The target was a cupin type-2 domain-containing protein.

Target sequence: MQVVTLKDIPDLPVEGAAVPIEGYTGQVARSRQTIIQPGDSENYNCSVVNFSQGCTTGWHTHNCDQILVVVSGSGMVANEHEEKEINVGDVVQIKAGERHWHGAKADTTMGHITITLVGSQATWG

Starting binder: QLFSNEELMRQARELKRRAASAPLDEARRMQLAFFPYVRQQYRARGESEEAAQAFMVQVQALMDD

Backbone model:
């Protein structure tokens, strides 16, 4: 059993593909705070992903459900049908196969916990 | 055989590619098996567990993308 305090976790830059969405910077300016260390869970990956101002993931799908929990700032999540603002305390379910993007709003930063299944995969585009 | 970090990252990208076309249970097993393999590589190269952990965090970020 572990108890993790997010403010105590190092926030480290990560290399990643940011696909620009119109009206956002699209710059690769994400960082990650690892909650569950690699290999410590057979079931879940868990980390905080922090987006710099206006940065997003771009369009993609996952082969498994993904859960996001917003813990700082404000952001957007979108699928092919709608866009929604997300704020601290909001929980997002993105279903397997659902084409989506998310990130910080154009004028803000955003941080969220991400929970995925070990072995889940993203497909970009 | 011992591999450099660049070669290990290339292996991680190949694993990600193979996992993308595999059933979830198989993809899960591939990903879970890669971490002990990396630790073994670092140990055999005489490098610290802390260095191996930092590399595996980068691999985890790749797999989540």
């Amino acid at each position: 059993m572990q108890v993790v305090t997010l403010k105590d976790i190092p926030d480290l830059p990560v290399e990643g593909a940011a696909v620009p969405i119109e009206g956002y910077t699209g710059q690769v300016a994400r960082s990650r705070q690892t909650i569950i260390q690699p290999g410590d869970s057979e079931n879940y990956n868990c980390s905080v992903v922090n987006f710099s101002q206006g940065c997003t993931t771009g369009w993609h799908t996952h082969n498994c459900d993904q859960i996001l929990v917003v813990v700082s700032g404000s952001g957007m999540v979108a699928n092919e049908h709608e866009e929604k603002e997300i704020n601290v305390g909001d929980v997002v379910q993105i279903k397997a196969g659902e084409r989506h993007w998310h990130g910080a709003k154009a004028d803000t930063t955003m941080g969220h916990i991400t929970i995925t299944l070990v072995g889940s995969q993203a497909t970009w585009g | 055989q011992l591999f450099s970090n660049e070669e290990l990252m290339r292996q991680a990208r190949e694993l990600k590619r193979r996992a993308a076309s595999a059933p979830l249970d198989e993809a899960r097993r591939m990903q879970l098996a890669f971490f002990p393999y990396v630790r073994q590589q670092y140990r055999a190269r005489g490098e610290s567990e802390e260095a191996a952990q930092a590399f595996m965090v980068q691999v985890q970020a790749l797999m989540d993308d």

All structures were modelled, and every binding outcome was predicted from those models rather than measured.

## Mutant 1

The starting binder, the first incumbent, received p.Arg28Met and p.Gln31Leu in helix 2. Arg28 had hydrogen-bonded to the target's Glu42 backbone and leaned against Val118, while Gln31 had bonded to its Gly119 backbone. The modelled interaction weakened. No reliable binding arrangement emerged, perhaps because neither new side chain could donate a hydrogen bond.

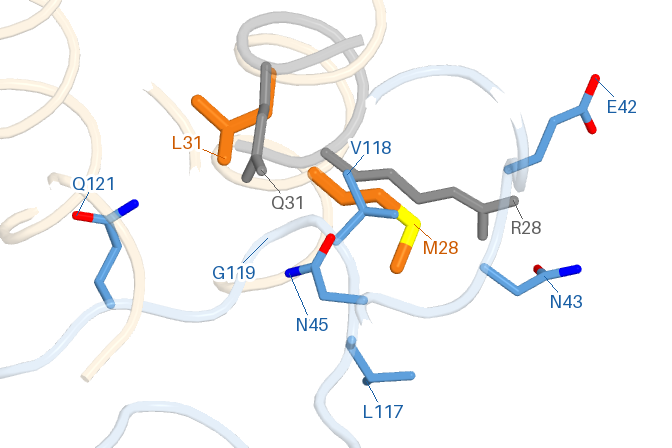
Mutations p.Arg28Met and p.Gln31Leu near target Glu42, Val118 and Gly119, with old side chains gray, new ones orange and target residues blue. Each close-up shows one of several predicted models, with close polar atoms joined by dashes; some don't hold up in repeat predictions, and the text doesn't count them.

## Mutant 2

Mutations p.Arg28Tyr and p.Leu32Phe replaced binder residues that both contacted the target's Glu42 and Val118. The pair was predicted to be damaging. Placement became uncertain; rigid rings may have fitted poorly where flexible chains had been.

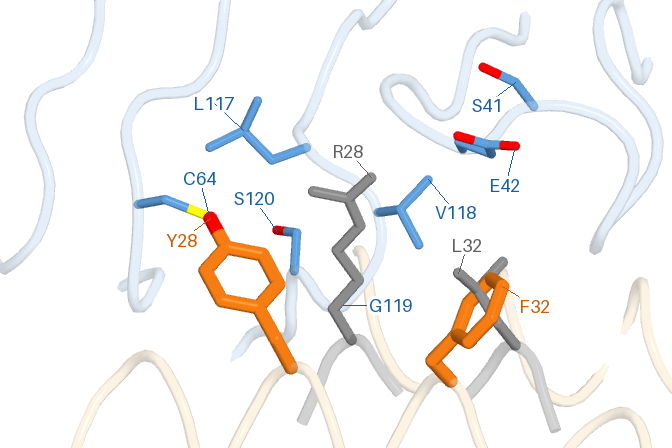
Mutations p.Arg28Tyr and p.Leu32Phe near target Glu42 and Val118.

## Mutant 3

Next, p.Leu24Ala and p.Leu32Val shortened helix 2 leucines that had rested against the target's Cys64 and Gly119, and its Glu42 and Val118, respectively. The modelled interaction became much weaker. The complex was poorly defined, plausibly through lost hydrophobic contact.

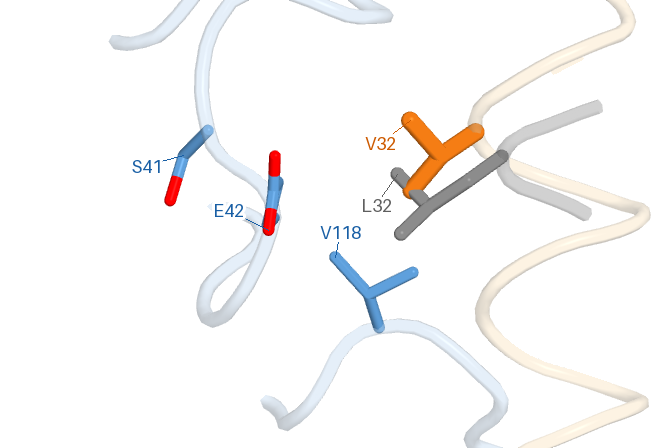
Mutation p.Leu32Val near target Ser41, Glu42 and Val118.

## Mutant 4

This mutant combined p.Arg28Glu, p.Arg39Leu and p.Ala61Gly. The arginines had bonded to the target's backbone at Glu42 and Pro38, and Ala61 had touched its Val14 and Arg32. Severe damage was predicted, with no trustworthy docking. Glutamate might have repelled target Glu42, and glycine might have loosened helix 3.

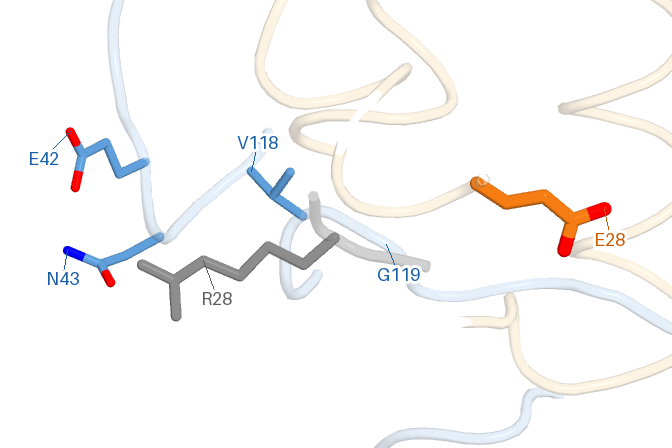
Mutation p.Arg28Glu, overlaid on the incumbent's pose, near target Glu42 and Val118.

## Mutant 5

Mutations p.Arg28Leu and p.Leu32Pro, facing the target's Glu42 and Val118, accompanied p.Asp65Glu. The terminal Asp65 had formed a salt bridge with target Arg30 and contacted Trp124. The modelled interaction weakened sharply. No convincing complex formed, possibly because proline, lacking a backbone amide hydrogen, disrupted helix 2.

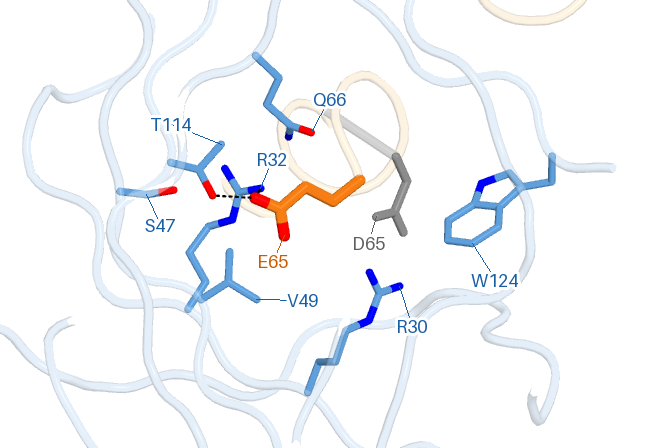
Mutation p.Asp65Glu near target Arg30 and Trp124.

## Mutant 6

A lone mutation, p.Ala61Val, enlarged the helix 3 residue beside the target's Val14 and Arg32. It was predicted to be advantageous, giving a new incumbent. Val61 lay against target Arg32, while binder Asp64 lost its bond to target Asn45. Valine may have covered the arginine's nonpolar stem better, although the contacts offered no clear explanation.

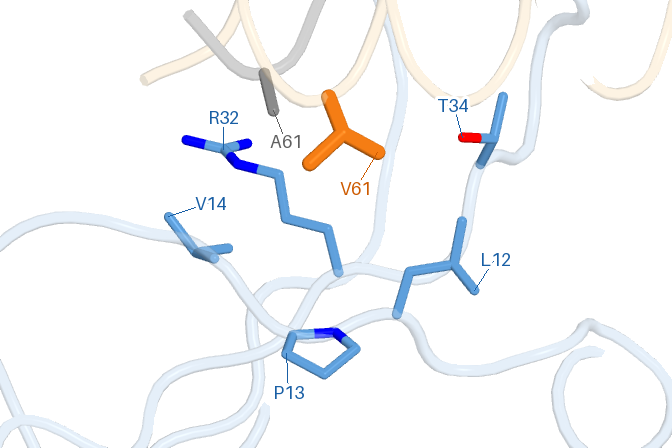
Mutation p.Ala61Val near target Val14 and Arg32.

## Mutant 7

The incumbent received p.Gln31Leu, p.Phe35Ala and p.Asp64Met. Gln31 had contacted the target's Val118 and Gly119, Phe35 had covered its Pro38 and Gly39, and Asp64 had made a backbone bond to its Arg32. The modelled interaction was far weaker. The binder found no dependable position, perhaps partly because alanine left target Pro38 uncovered.

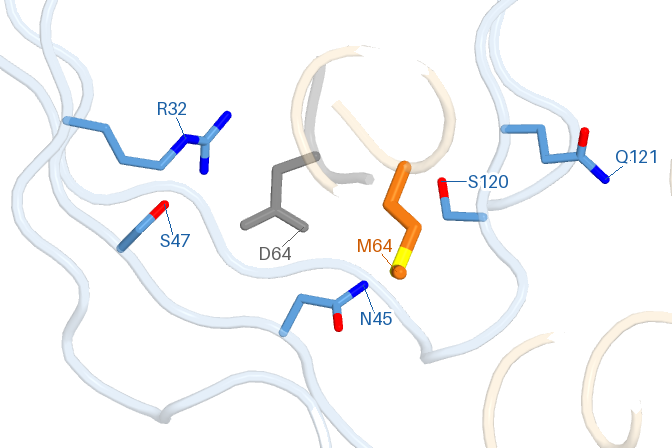
Mutation p.Asp64Met near target Arg32, Asn45 and Ser120.

## Mutant 8

The same binder residues, with the same target partners, underwent p.Gln31Leu, p.Phe35Tyr and p.Asp64Asn. The modelled interaction grew much stronger, and this mutant became the incumbent.

Leu31 retained contact with target Val118, Tyr35 covered target Pro38 and Gly39, and Asn64 hydrogen-bonded to target Ser120. Binder Gln60 gained bonds to target Arg32 and Asn45, while Gln53 lost its bond to target Gln37. Keeping a ring while adding a neutral amide probably suited these sites, though credit could not be divided. Leu31 alone evidently did not explain the earlier losses.

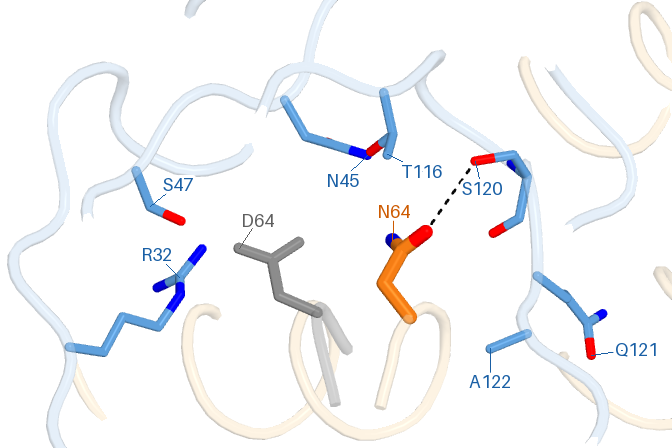
Mutation p.Asp64Asn near target Arg32, Asn45 and Ser120.

## Mutant 9

Mutation p.Gln60Asn removed one methylene from a helix 3 side chain that had bonded to the target's Arg32 and Asn45 and touched Pro38. It was predicted to be highly damaging. Asn60 kept only the proline contact, and binder Met63 lost its backbone bond with target Ala122. The amide was unchanged, so reach was the likely problem.

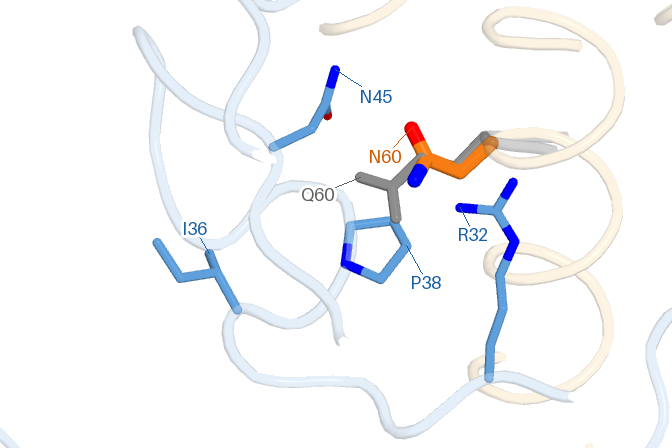
Mutation p.Gln60Asn near target Arg32, Pro38 and Asn45.

## Mutant 10

Mutations p.Leu32Phe and p.Asn64Phe placed rings where leucine had met the target's Glu42 and Val118 and asparagine had bonded to its Ser120. The modelled interaction weakened greatly. Phe32 additionally reached target Gly39 and Ser41, but Phe64 only grazed target Ser120 and Ala122, and binder Gln60 released target Arg32. The added bulk apparently disturbed the polar contacts.

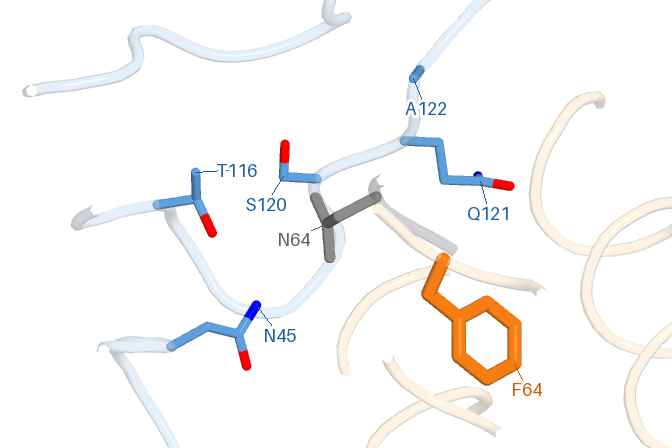
Mutation p.Asn64Phe near target Asn45, Ser120 and Ala122.

## Mutant 11

This mutant carried p.Tyr35Met, p.Val57Tyr and p.Met63Leu. Tyr35 and Val57 had flanked the target's Pro38, while Met63 had contacted its Gly119, Gln121 and Ala122. Heavy damage was predicted, and the binder's position became unreliable. Removing one ring and inserting another may have spoiled the fit around the proline.

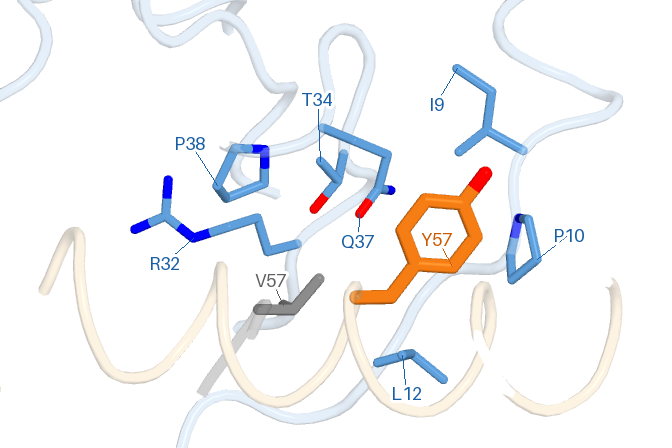
Mutation p.Val57Tyr near target Thr34, Gln37 and Pro38.

## Mutant 12

Mutations p.Ala27Asn, p.Asn64Thr and p.Asp65Gln altered residues contacting the target's Gly119, Ser120 and Trp124, respectively. They were predicted to be tolerated, without displacing the incumbent. Asn27 added a hydrogen bond to the target's Gly119 backbone, whereas Thr64 and Gln65 made only glancing contacts. Gains and losses may have cancelled.

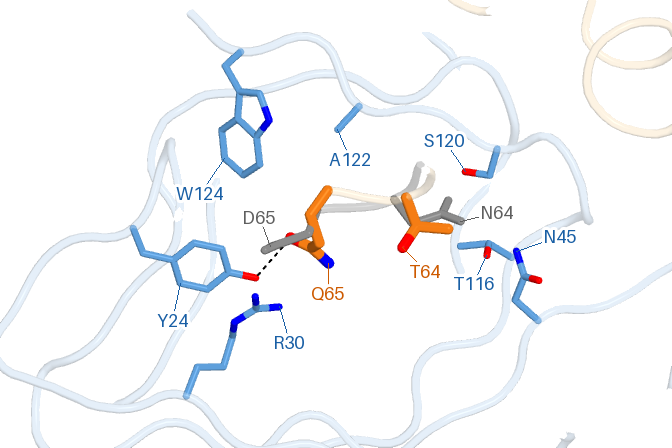
Mutations p.Asp65Gln and p.Asn64Thr near target Arg30, Ser120 and Trp124.

## Mutant 13

Next came p.Lys16Glu, p.Leu32Ala and p.Val57Pro. Lys16, in helix 1, had engaged the target's Gln121, Leu32 its Glu42 and Val118, and Val57 its Pro38. The modelled interaction became far weaker. The binder shifted, Glu16 and Ala32 lacked lasting contacts, and Pro57 met target Thr34 and Gln37. Lost packing and a distorted helix 3 were plausible causes.

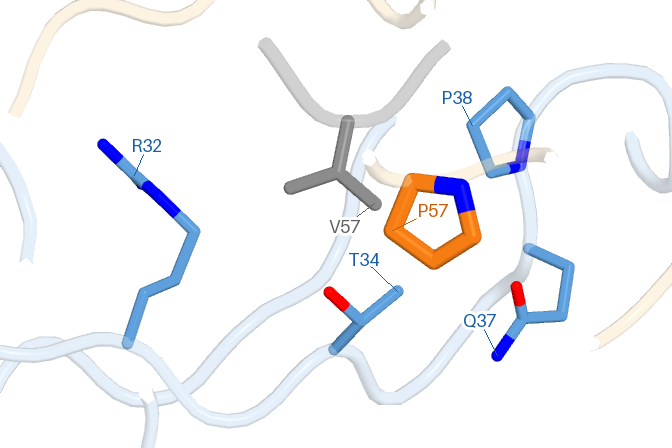
Mutation p.Val57Pro near target Thr34, Gln37 and Pro38.

## Mutant 14

Mutations p.Leu2Ile and p.Asp65Gly changed the binder's ends. Leu2 had made no persistent contact, and Asp65's backbone had bonded to the target's Trp124. The modelled interaction strengthened, making this the incumbent.

Ile2 remained uninvolved, while Gly65's backbone bonded to target Arg32. Binder Asn64 gained a bond to the target's Ser120 backbone, and Gln60 relinquished target Arg32. Glycine's flexibility may have let the terminus settle, although neither mutation was tested alone.

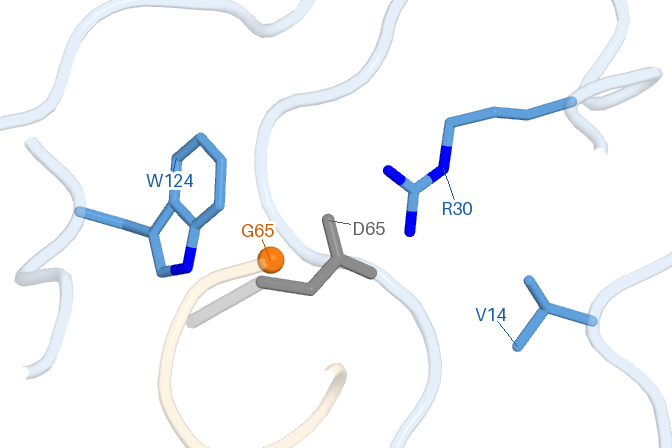
Mutation p.Asp65Gly near target Val14, Arg30 and Trp124.

## Mutant 15

Mutations p.Lys16Tyr, p.Ala19Tyr and p.Met63Leu surrounded the target's Gln121. Lys16 had bonded to it, Ala19 had brushed it, and Met63 had touched it alongside Gly119 and Ala122. The combination was predicted to be damaging. Both tyrosines made backbone bonds to target Gln121 and Tyr16 also bonded to target Ala122, but Leu63 lost target Gly119. These contacts did not readily explain the decline.

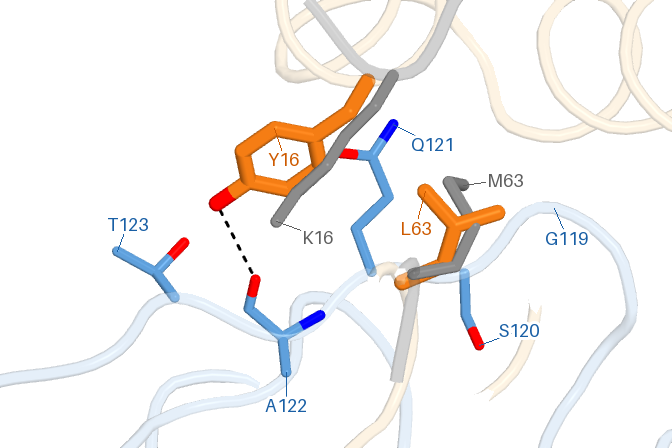
Mutations p.Met63Leu and p.Lys16Tyr near target Gly119, Gln121 and Ala122.

## Mutant 16

Mutation p.Arg13Pro changed a helix 1 residue with no regular target contact. The modelled interaction weakened drastically. No credible docking remained, suggesting that proline had disturbed the fold supporting the interface.

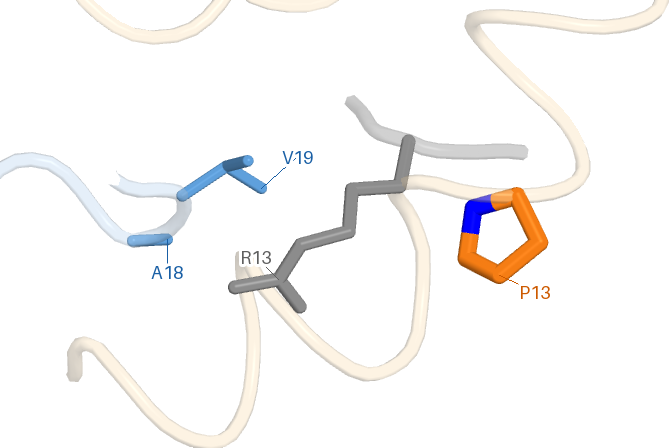
Mutation p.Arg13Pro, overlaid on the incumbent's pose, with target Ala18 and Val19.

## Mutant 17

Mutations p.Tyr35Arg and p.Met56Phe replaced binder residues lying against the target's Pro38, with Tyr35 also covering Gly39. They were predicted to be very damaging. Both positions kept those contacts, and Arg35 added a bond to the target's Ser41 backbone. The contacts left the loss unexplained, although arginine may have covered the proline less snugly than a ring.

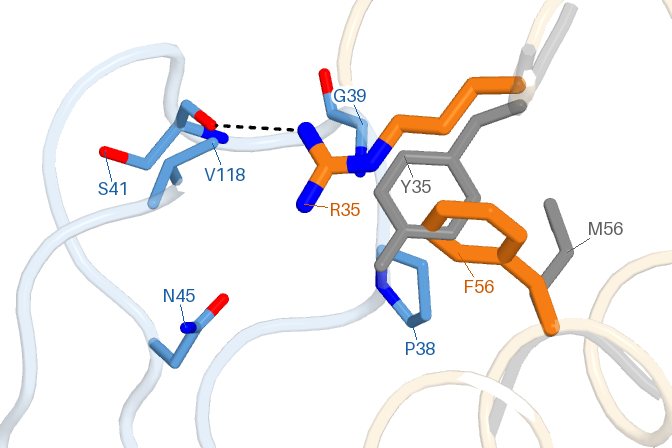
Mutations p.Tyr35Arg and p.Met56Phe near target Pro38, Gly39 and Ser41.

## What the predictions favored

Mutant 14 was best overall, with a confidently modelled interface and far stronger predicted binding than the starting binder. It carried p.Leu2Ile, p.Gln31Leu, p.Phe35Tyr, p.Ala61Val, p.Asp64Asn and p.Asp65Gly.

Final binder: QIFSNEELMRQARELKRRAASAPLDEARRMLLAFYPYVRQQYRARGESEEAAQAFMVQVQVLMNG

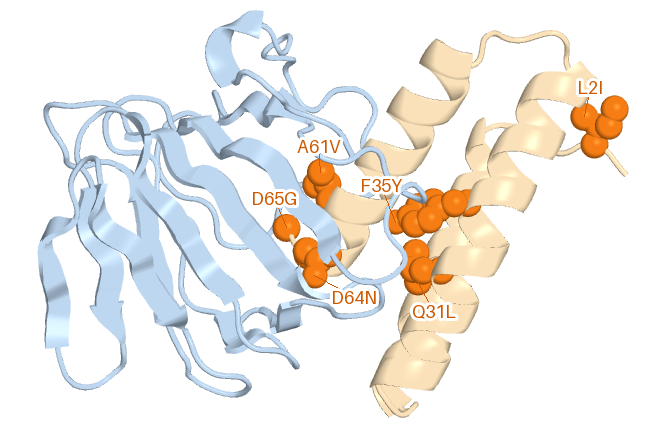
The final complex, with the target pale blue, the binder pale orange and side chains differing from the start as orange spheres.

Along helix 2, the predictions favored Arg28 bonding to the target's Glu42 backbone, with Leu24, Leu31 and Leu32 providing nonpolar contact along its Val118–Ser120 loop. Around target Pro38, they favored an aromatic ring at binder position 35, supported by Met56 and Val57, with Arg39 forming a salt bridge to target Asp40. Evidence for these choices came largely from combined mutations.

Single mutations supported glutamine's reach at binder position 60, toward target Asn45, and valine at 61, beside target Val14 and Arg32. The best model also placed binder Lys16 and Met63 against target Gln121, a small polar side chain at 64 by target Asn45 and Ser120, and flexible glycine at 65.

The predictions disfavored prolines within helices, shortening Gln60, and combinations that replaced Arg28 or Leu32, removed the ring at 35 or put a bulky hydrophobic side chain at 64.